Client: How does a nanobody grip a largely helical surface where small hydrophobic side chains lie among charged and polar ones? My target is a bacterial transcriptional activator domain-containing protein from Actinomycetes, possibly just one domain of it.

Target sequence: MLALYDLLYRVEPSPVVALNRVVAVAEVHGASAALEVLDGLAADPRLARQHRLHAVRAHLSERVGDLGGAREDYTEAAARSSNETERSYLLEQEARIAARMDQHPTGVGAQRRTS

Starting nanobody: QVQLVESVGGLVQPGDSLRLSCAASGPIADPYGMAWFRQVPGKEREFVSHINSDGRTYYADSVEGRFTISRDSAKRTVYLQMNTLAPEDTAAYYCAALLRPSLFFGEAEDYDSWGQGTLVTVSS

The predicted pose of the binder on its target:
Amino acid sequence: MLALYDLLYRVEPSPVVALNRVVAVAEVHGASAALEVLDGLAADPRLARQHRLHAVRAHLSERVGDLGGAREDYTEAAARSSNETERSYLLEQEARIAARMDQHPTGVGAQRRTS
Amino acid sequence: QVQLVESVGGLVQPGDSLRLSCAASGPIADPYGMAWFRQVPGKEREFVSHINSDGRTYYADSVEGRFTISRDSAKRTVYLQMNTLAPEDTAAYYCAALLRPSLFFGEAEDYDSWGQGTLVTVSS
Repeated sequence: MLALYDLLYRVEPSPVVALNRVVAVAEVHGASAALEVLDGLAADPRLARQHRLHAVRAHLSERVGDLGGAREDYTEAAARSSNETERSYLLEQEARIAARMDQHPTGVGAQRRTS
Repeated sequence: QVQLVESVGGLVQPGDSLRLSCAASGPIADPYGMAWFRQVPGKEREFVSHINSDGRTYYADSVEGRFTISRDSAKRTVYLQMNTLAPEDTAAYYCAALLRPSLFFGEAEDYDSWGQGTLVTVSS
């Protein structure tokens, strides 16, 4: 799949193909590598305006352990999305991450939940 | 190349139920997800429902609670059970498939393969 997106991006370097390529990079080379590719694409004015860039970055940020950044990016992606179902999905992801951040195993009662 | 073939739609009365099916064929791996869209003449295709490879389902607000998407992975077939049909559900219904990894499924351009569409008419 990554090789197909490499070819498509050379032939038709659209924002949609570029973002799908980043997802494919993450599947093959991991989230850190994909974040570096995404950072390079963020300098492109066409891509920087894409609300889905925030959703891709949120996904990758979560995979590398940056929950605060992931939550912020999911919120931004949802705010910019005009697709009702996509917005609901993105808010569902934000809520899932927020719940993880609020559940600090070392907090009140945490000794029973630190496992 | 994947081909998607929808079942025959129909003409029904308000309150009726109808079940659509869509079979995927061709020399490909299993889809990453499958969906239903619908289109009223003069409008863009509208998202109806999606089922991803792990079985999670998603619905447009206008159909949630009335429509159910399901699949039979052994037959590479997706279904749309449409209950409590109303005149506003009248549309051409299209099956769609994700043949590549994607984080997105709510827009028509997210999908790689499409059926030819089948007409569902709910009389007034």

Consultant: It has to cover nonpolar surface without stranding polar groups away from water. The structures and binding effects discussed here are all computed, not measured. Numbering runs sequentially along each chain, not by an antibody scheme, and each step is compared with the parent, the best design so far.

Client: The first step is Y59N/F104I. Binder Y59, in CDR2, grazes target T85, while F104, in CDR3, rests against target R52, A55 and V56. What happens?

Consultant: The pair is predicted to destabilize the complex greatly, and no reliable binding arrangement emerges. Losing either aromatic ring could be responsible. The starting design remains the parent.

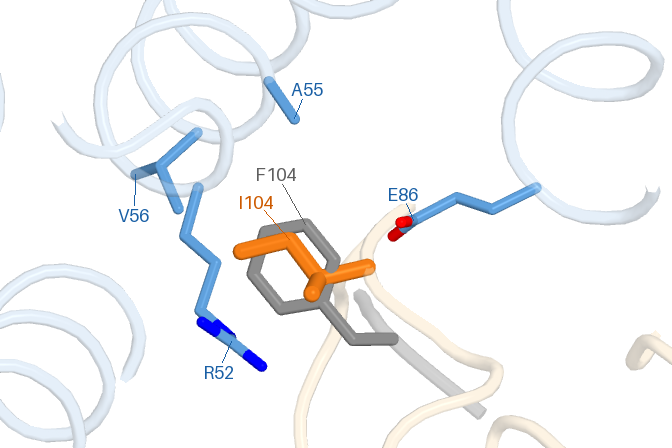
F104I beside target R52, A55, V56 and E86, with the old side chain gray, the new one orange and target residues blue. Each close-up shows one of several predicted models, with close polar atoms joined by dashes; the text follows the consensus of the predictions, so the two can differ.

Client: What about G106V? This CDR3 glycine hydrogen-bonds through its backbone to target N83.

Consultant: Expect a much stronger binder, which becomes the parent. V106 lies against target N83, T85 and E86, and binder Y59 gains a backbone hydrogen bond to T85. Valine probably fills space that glycine leaves empty, outweighing losses that include binder E107's hydrogen bond to target N83.

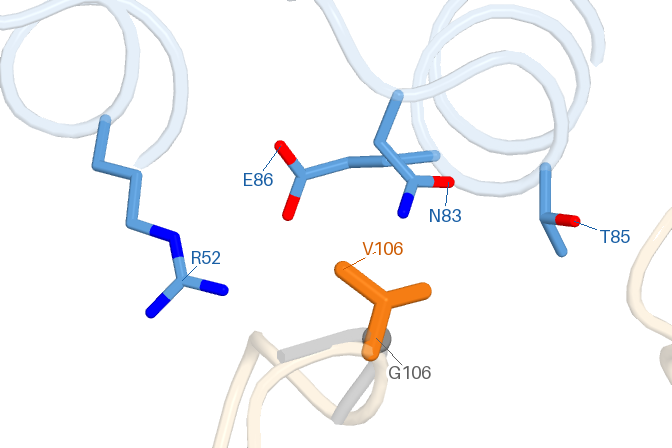
G106V with target R52, N83, T85 and E86.

Client: And E107D, where the CDR3 glutamate only brushes target R52?

Consultant: Predicted stability is essentially unchanged, so the parent stays. D107 forms a salt bridge with R52, but binder R100 loses a hydrogen bond to target N20. The gains and losses may cancel.

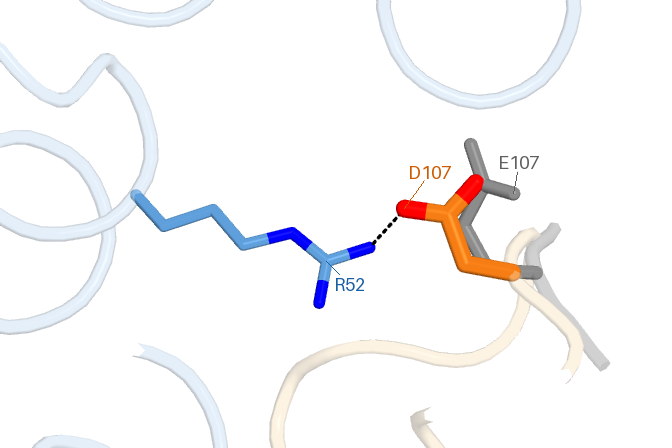
E107D with target R52.

Client: Binder F105, in CDR3, leans on target Y89. What does F105I do?

Consultant: It is predicted to destabilize the complex severely and is dropped. I105 finds no lasting contact with the target, suggesting that a shorter, branched side chain cannot reach Y89 as the flat ring does.

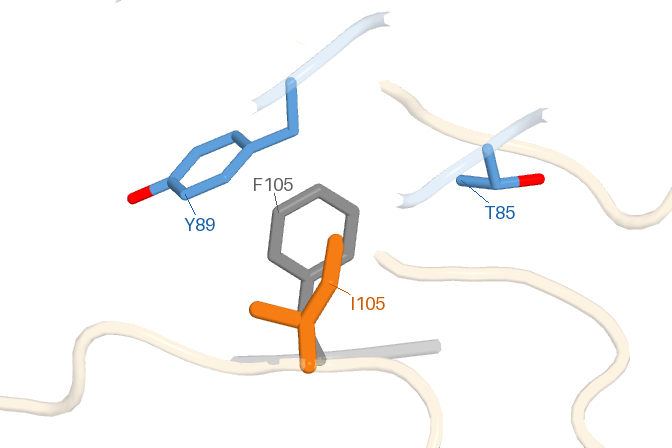
F105I with target T85 and Y89.

Client: L103N changes the CDR3 leucine that sits against target V56 and H59. How does it fare?

Consultant: A much weaker binder is expected, so leucine stays. N103 still touches H59 and hydrogen-bonds to the backbone of target A55, but no longer meets V56. The new bond probably cannot repay the lost hydrophobic contact and the cost of stripping water from an amide.

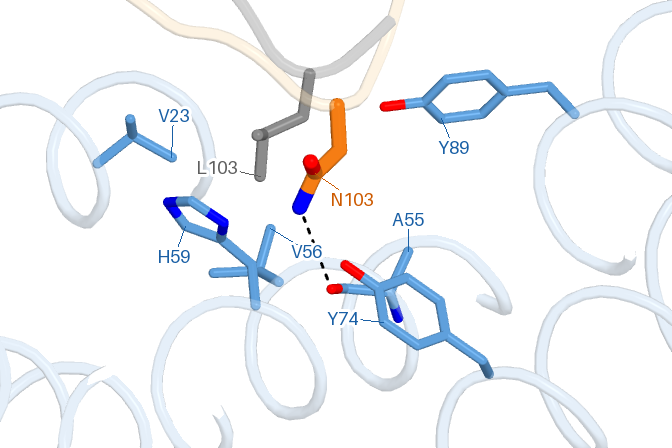
L103N with target V23, A55, V56 and H59.

Client: What if the binder's ring against target Y89 becomes an amide, with F105N?

Consultant: The prediction is a strongly destabilized complex with no dependable placement of the nanobody, and the parent is kept. Since both isoleucine and asparagine fall short, the broad aromatic face seems to matter.

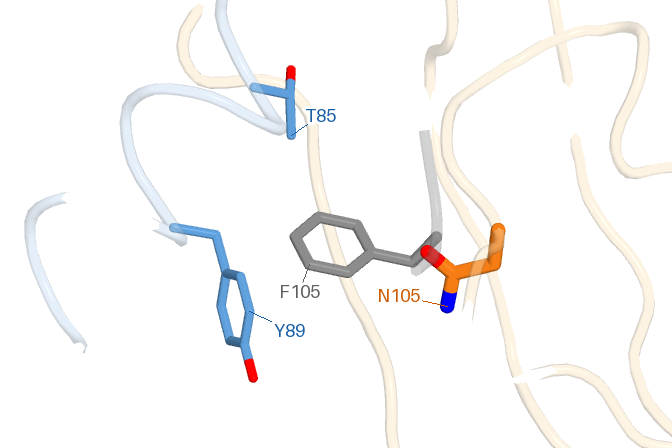
F105N with target T85 and Y89.

Client: Next is Y59E/E107V. Binder Y59 has its backbone hydrogen bond to target T85, and E107 skims target R52.

Consultant: This variant is expected to bind more weakly and is set aside. The nanobody shifts: V107 meets target E86, E59 has no stable contact, and binder R56 loses its salt bridge to target E92, which now lies near binder D61. Extra negative charge near an acidic surface may contribute, but the two mutations cannot be separated.

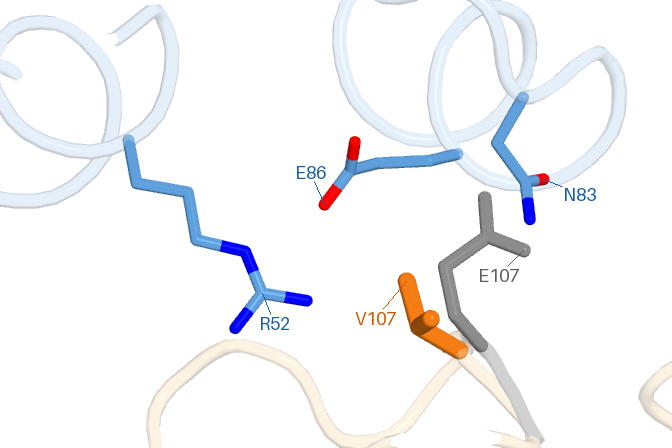
E107V with target R52, N83 and E86, the old binder laid onto the new pose.

Client: How about Y59P/L103I? The binder's tyrosine bonds through its backbone to target T85, and its leucine contacts target V56 and H59.

Consultant: Together they are predicted to stabilize the complex, and both carry forward. P59 keeps the backbone bond, while I103 touches target V23 and A55 as well as V56 and H59. Binder Y58 also gains a hydrogen bond to target E92. Proline may steady the backbone and isoleucine may fit the nonpolar patch better, though neither can be credited alone.

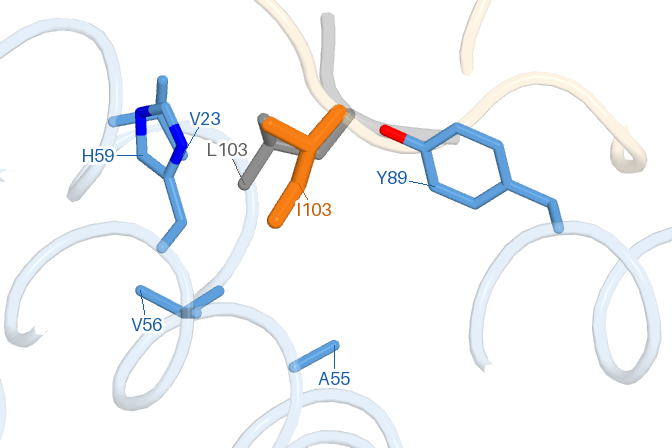
L103I with target V23, A55, V56, H59 and Y89.

Client: Then I103V/F105H, changing the isoleucine on that patch and the phenylalanine on target Y89?

Consultant: A large destabilization is predicted, with no trustworthy bound structure, so the parent stands. Valine is smaller and histidine more polar, and either change could undermine hydrophobic packing.

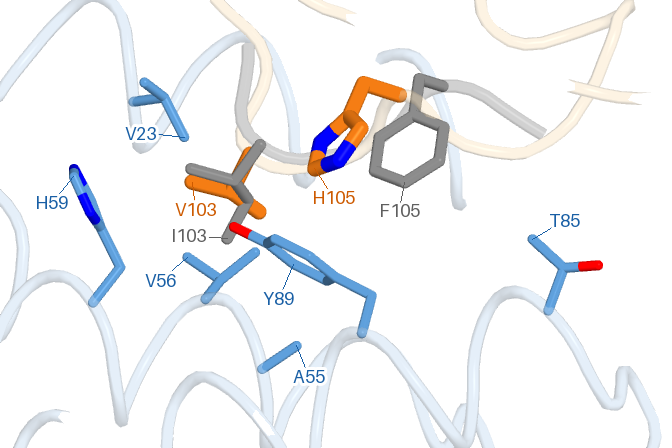
I103V/F105H with target V23, A55, V56, H59, T85 and Y89.

Client: In CDR3, P101 touches target E27, while D110 hydrogen-bonds to target N20 and forms a salt bridge with target R52. What comes of P101W/D110M?

Consultant: It is expected to be a weaker binder and is not kept. In a shifted pose, M110 rests on N20, while W101 covers target V23, V56 and H59 and hydrogen-bonds to target Y89. Binder I103 loses V23 and V56, so the bulky tryptophan may be displacing it, although methionine's share is unknown.

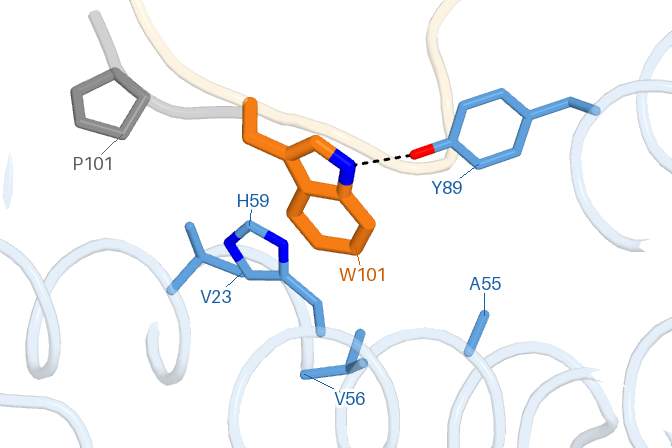
P101W with target V23, V56, H59 and Y89, the old binder laid onto the new pose.

Client: And D110V alone, replacing the same aspartate that pairs with target N20 and R52?

Consultant: That mutation is predicted to stabilize the complex, giving a new parent. V110 settles against N20, binder S102 gains a hydrogen bond to N20, and binder F104 and E107 reach target L19 and V16, respectively. A small nonpolar group may be cheaper to bury here than a carboxylate, and the loop's readjustment may compensate for the lost salt bridge.

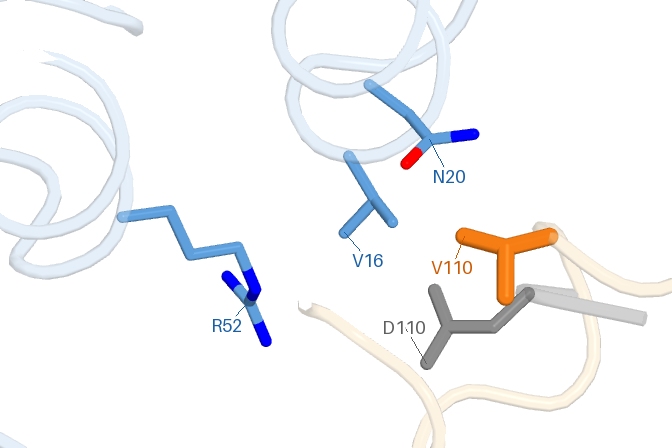
D110V with target V16, N20 and R52.

Client: What does S102Q do, given that serine's hydrogen bond to target N20?

Consultant: Weaker binding is expected, so serine is retained. Q102 holds no consistent contact, and binder V110 moves from target N20 to V16. The compact serine probably suits the local packing better than a long, flexible amide.

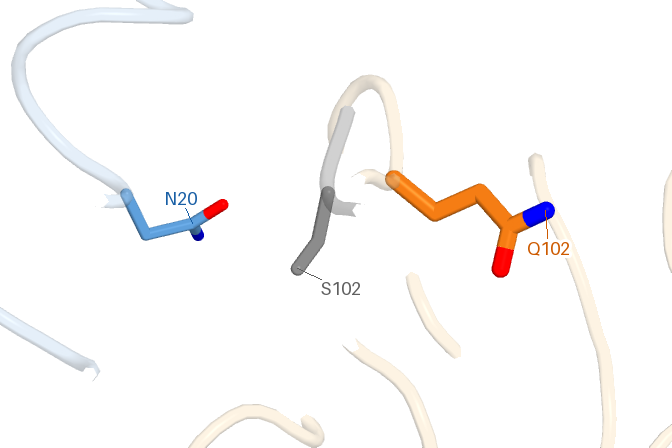
S102Q with target N20.

Client: Binder D30, in CDR1, has no persistent contact with the target. What about D30N?

Consultant: The complex is predicted to be about as stable as before, and the parent is unchanged. N30 makes no regular contact either, which likely explains why the charge matters so little.

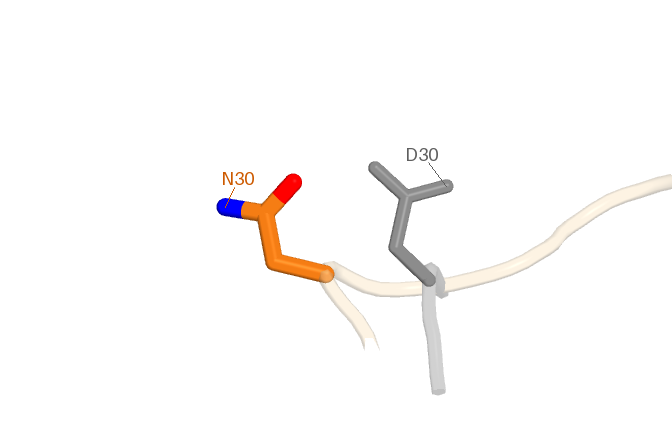
D30N, with no target residue close enough to be drawn.

Client: In this parent, E107 touches target V16, forms a salt bridge with target R52 and sits near the like charge of target E86. How does E107Y compare?

Consultant: It is expected to be neither stronger nor weaker, so glutamate stays. Y107 contacts all three and hydrogen-bonds to R52 and E86. Giving up both an attraction and a repulsion for these contacts appears to be an even trade.

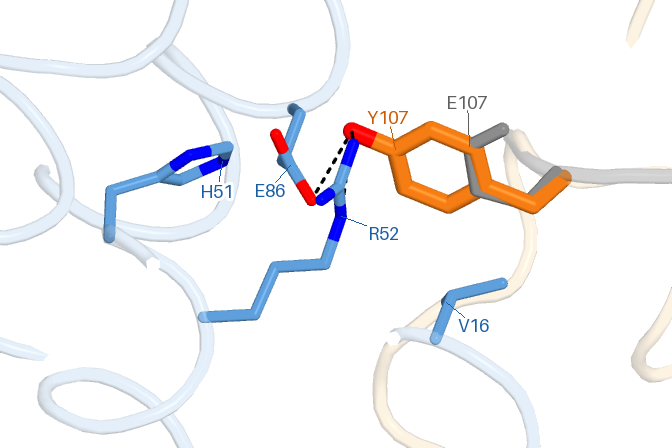
E107Y with target V16, H51, R52 and E86.

Client: And I103T, with the binder's isoleucine now against target A55, V56 and H59?

Consultant: Threonine is predicted to destabilize the complex and is not adopted. T103 keeps only H59. It branches as isoleucine does but is smaller and carries a hydroxyl, so the patch seems to need nonpolar bulk.

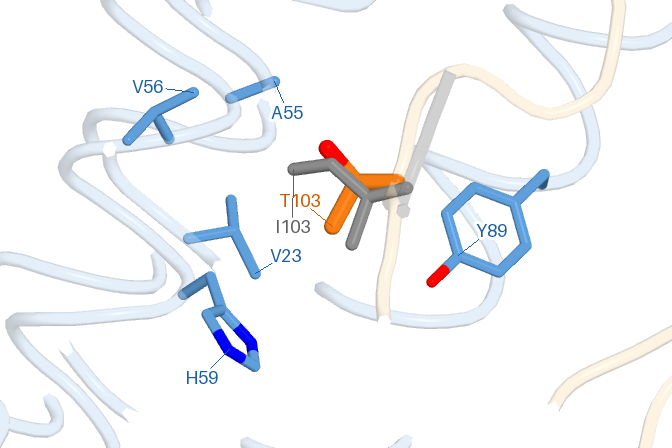
I103T with target V23, A55, V56, H59 and Y89.

Client: Consider Y58E/S102Q. Binder Y58, in CDR2, lies against target Y89 and hydrogen-bonds to target E92, while S102 bonds to target N20.

Consultant: The expected result is a far weaker binder, leaving the parent in place. E58 still touches Y89 but puts a negative charge beside E92, and binder P59 loses its bond to target T85. Here Q102 does hydrogen-bond to N20. Because S102Q alone costs less, Y58E probably adds to the damage, plausibly through repulsion.

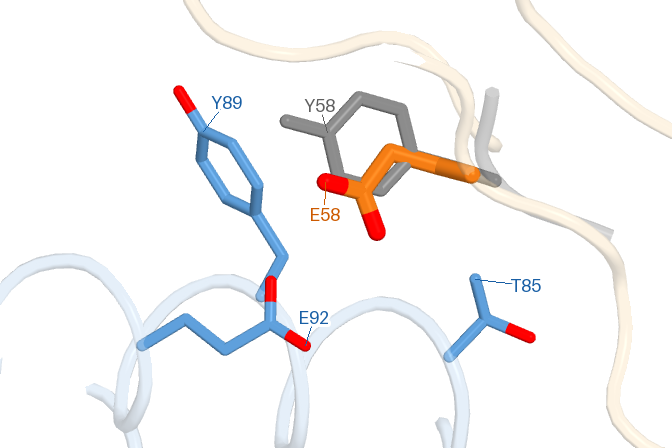
Y58E with target T85, Y89 and E92.

Client: What about V106K, where the binder's valine nestles among target N83, T85 and E86?

Consultant: Lysine is predicted to destabilize the complex sharply, so valine stays. No credible pose is available to explain why. Despite the nearby acid, the site may be too snug for a long, charged side chain.

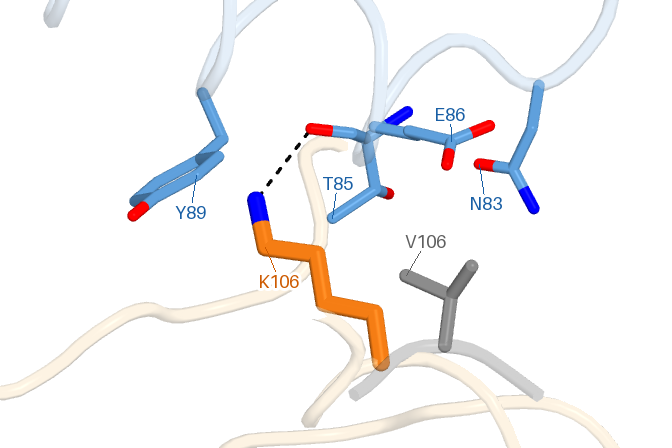
V106K with target N83, T85, E86 and Y89.

Client: Which design comes out best overall?

Consultant: The one carrying Y59P/L103I/G106V/D110V, which is expected to be a much stronger binder than the start and has a confidently modelled interface.

Its sequence: QVQLVESVGGLVQPGDSLRLSCAASGPIADPYGMAWFRQVPGKEREFVSHINSDGRTYPADSVEGRFTISRDSAKRTVYLQMNTLAPEDTAAYYCAALLRPSIFFVEAEVYDSWGQGTLVTVSS

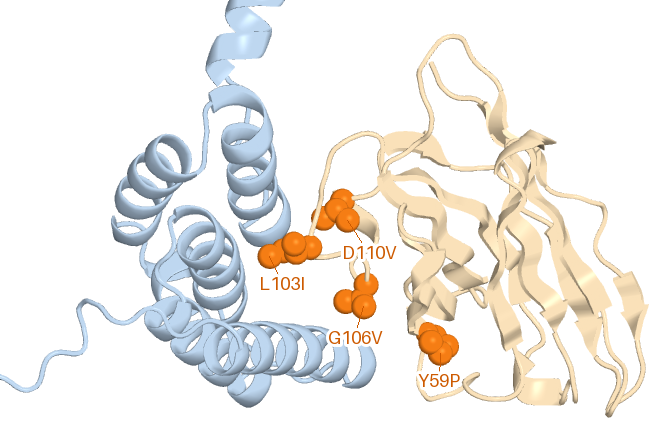
The whole final complex, target pale blue and binder pale orange, with side chains that differ from the start as orange spheres.

Client: So what does this target want from a binder?

Consultant: The predictions favor a CDR3 with well-fitted hydrophobic side chains: isoleucine or leucine at 103 against target V56 and H59, phenylalanine at 105 on target Y89, valine at 106 beside target N83, T85 and E86, and valine at 110 on target N20. A small serine at binder position 102 supplies a hydrogen bond to N20. Binder F104 spans target L19, N20, R52 and V56, though its contribution is never isolated.

In CDR2, the favored design pairs R56 and Y58 with target E92 and keeps the backbone bond from position 59 to target T85, which proline preserves. Binder position 107 tolerates aspartate or tyrosine, and position 30 tolerates asparagine.

The predictions argue against small polar residues at binder position 103, losing the ring at 105, lysine at 106 and glutamine at 102. Less certainly, because they come in paired mutations, they disfavor acids at 58 or 59 and tryptophan at 101. At this site, close nonpolar fit appears to do more for predicted binding than an added salt bridge.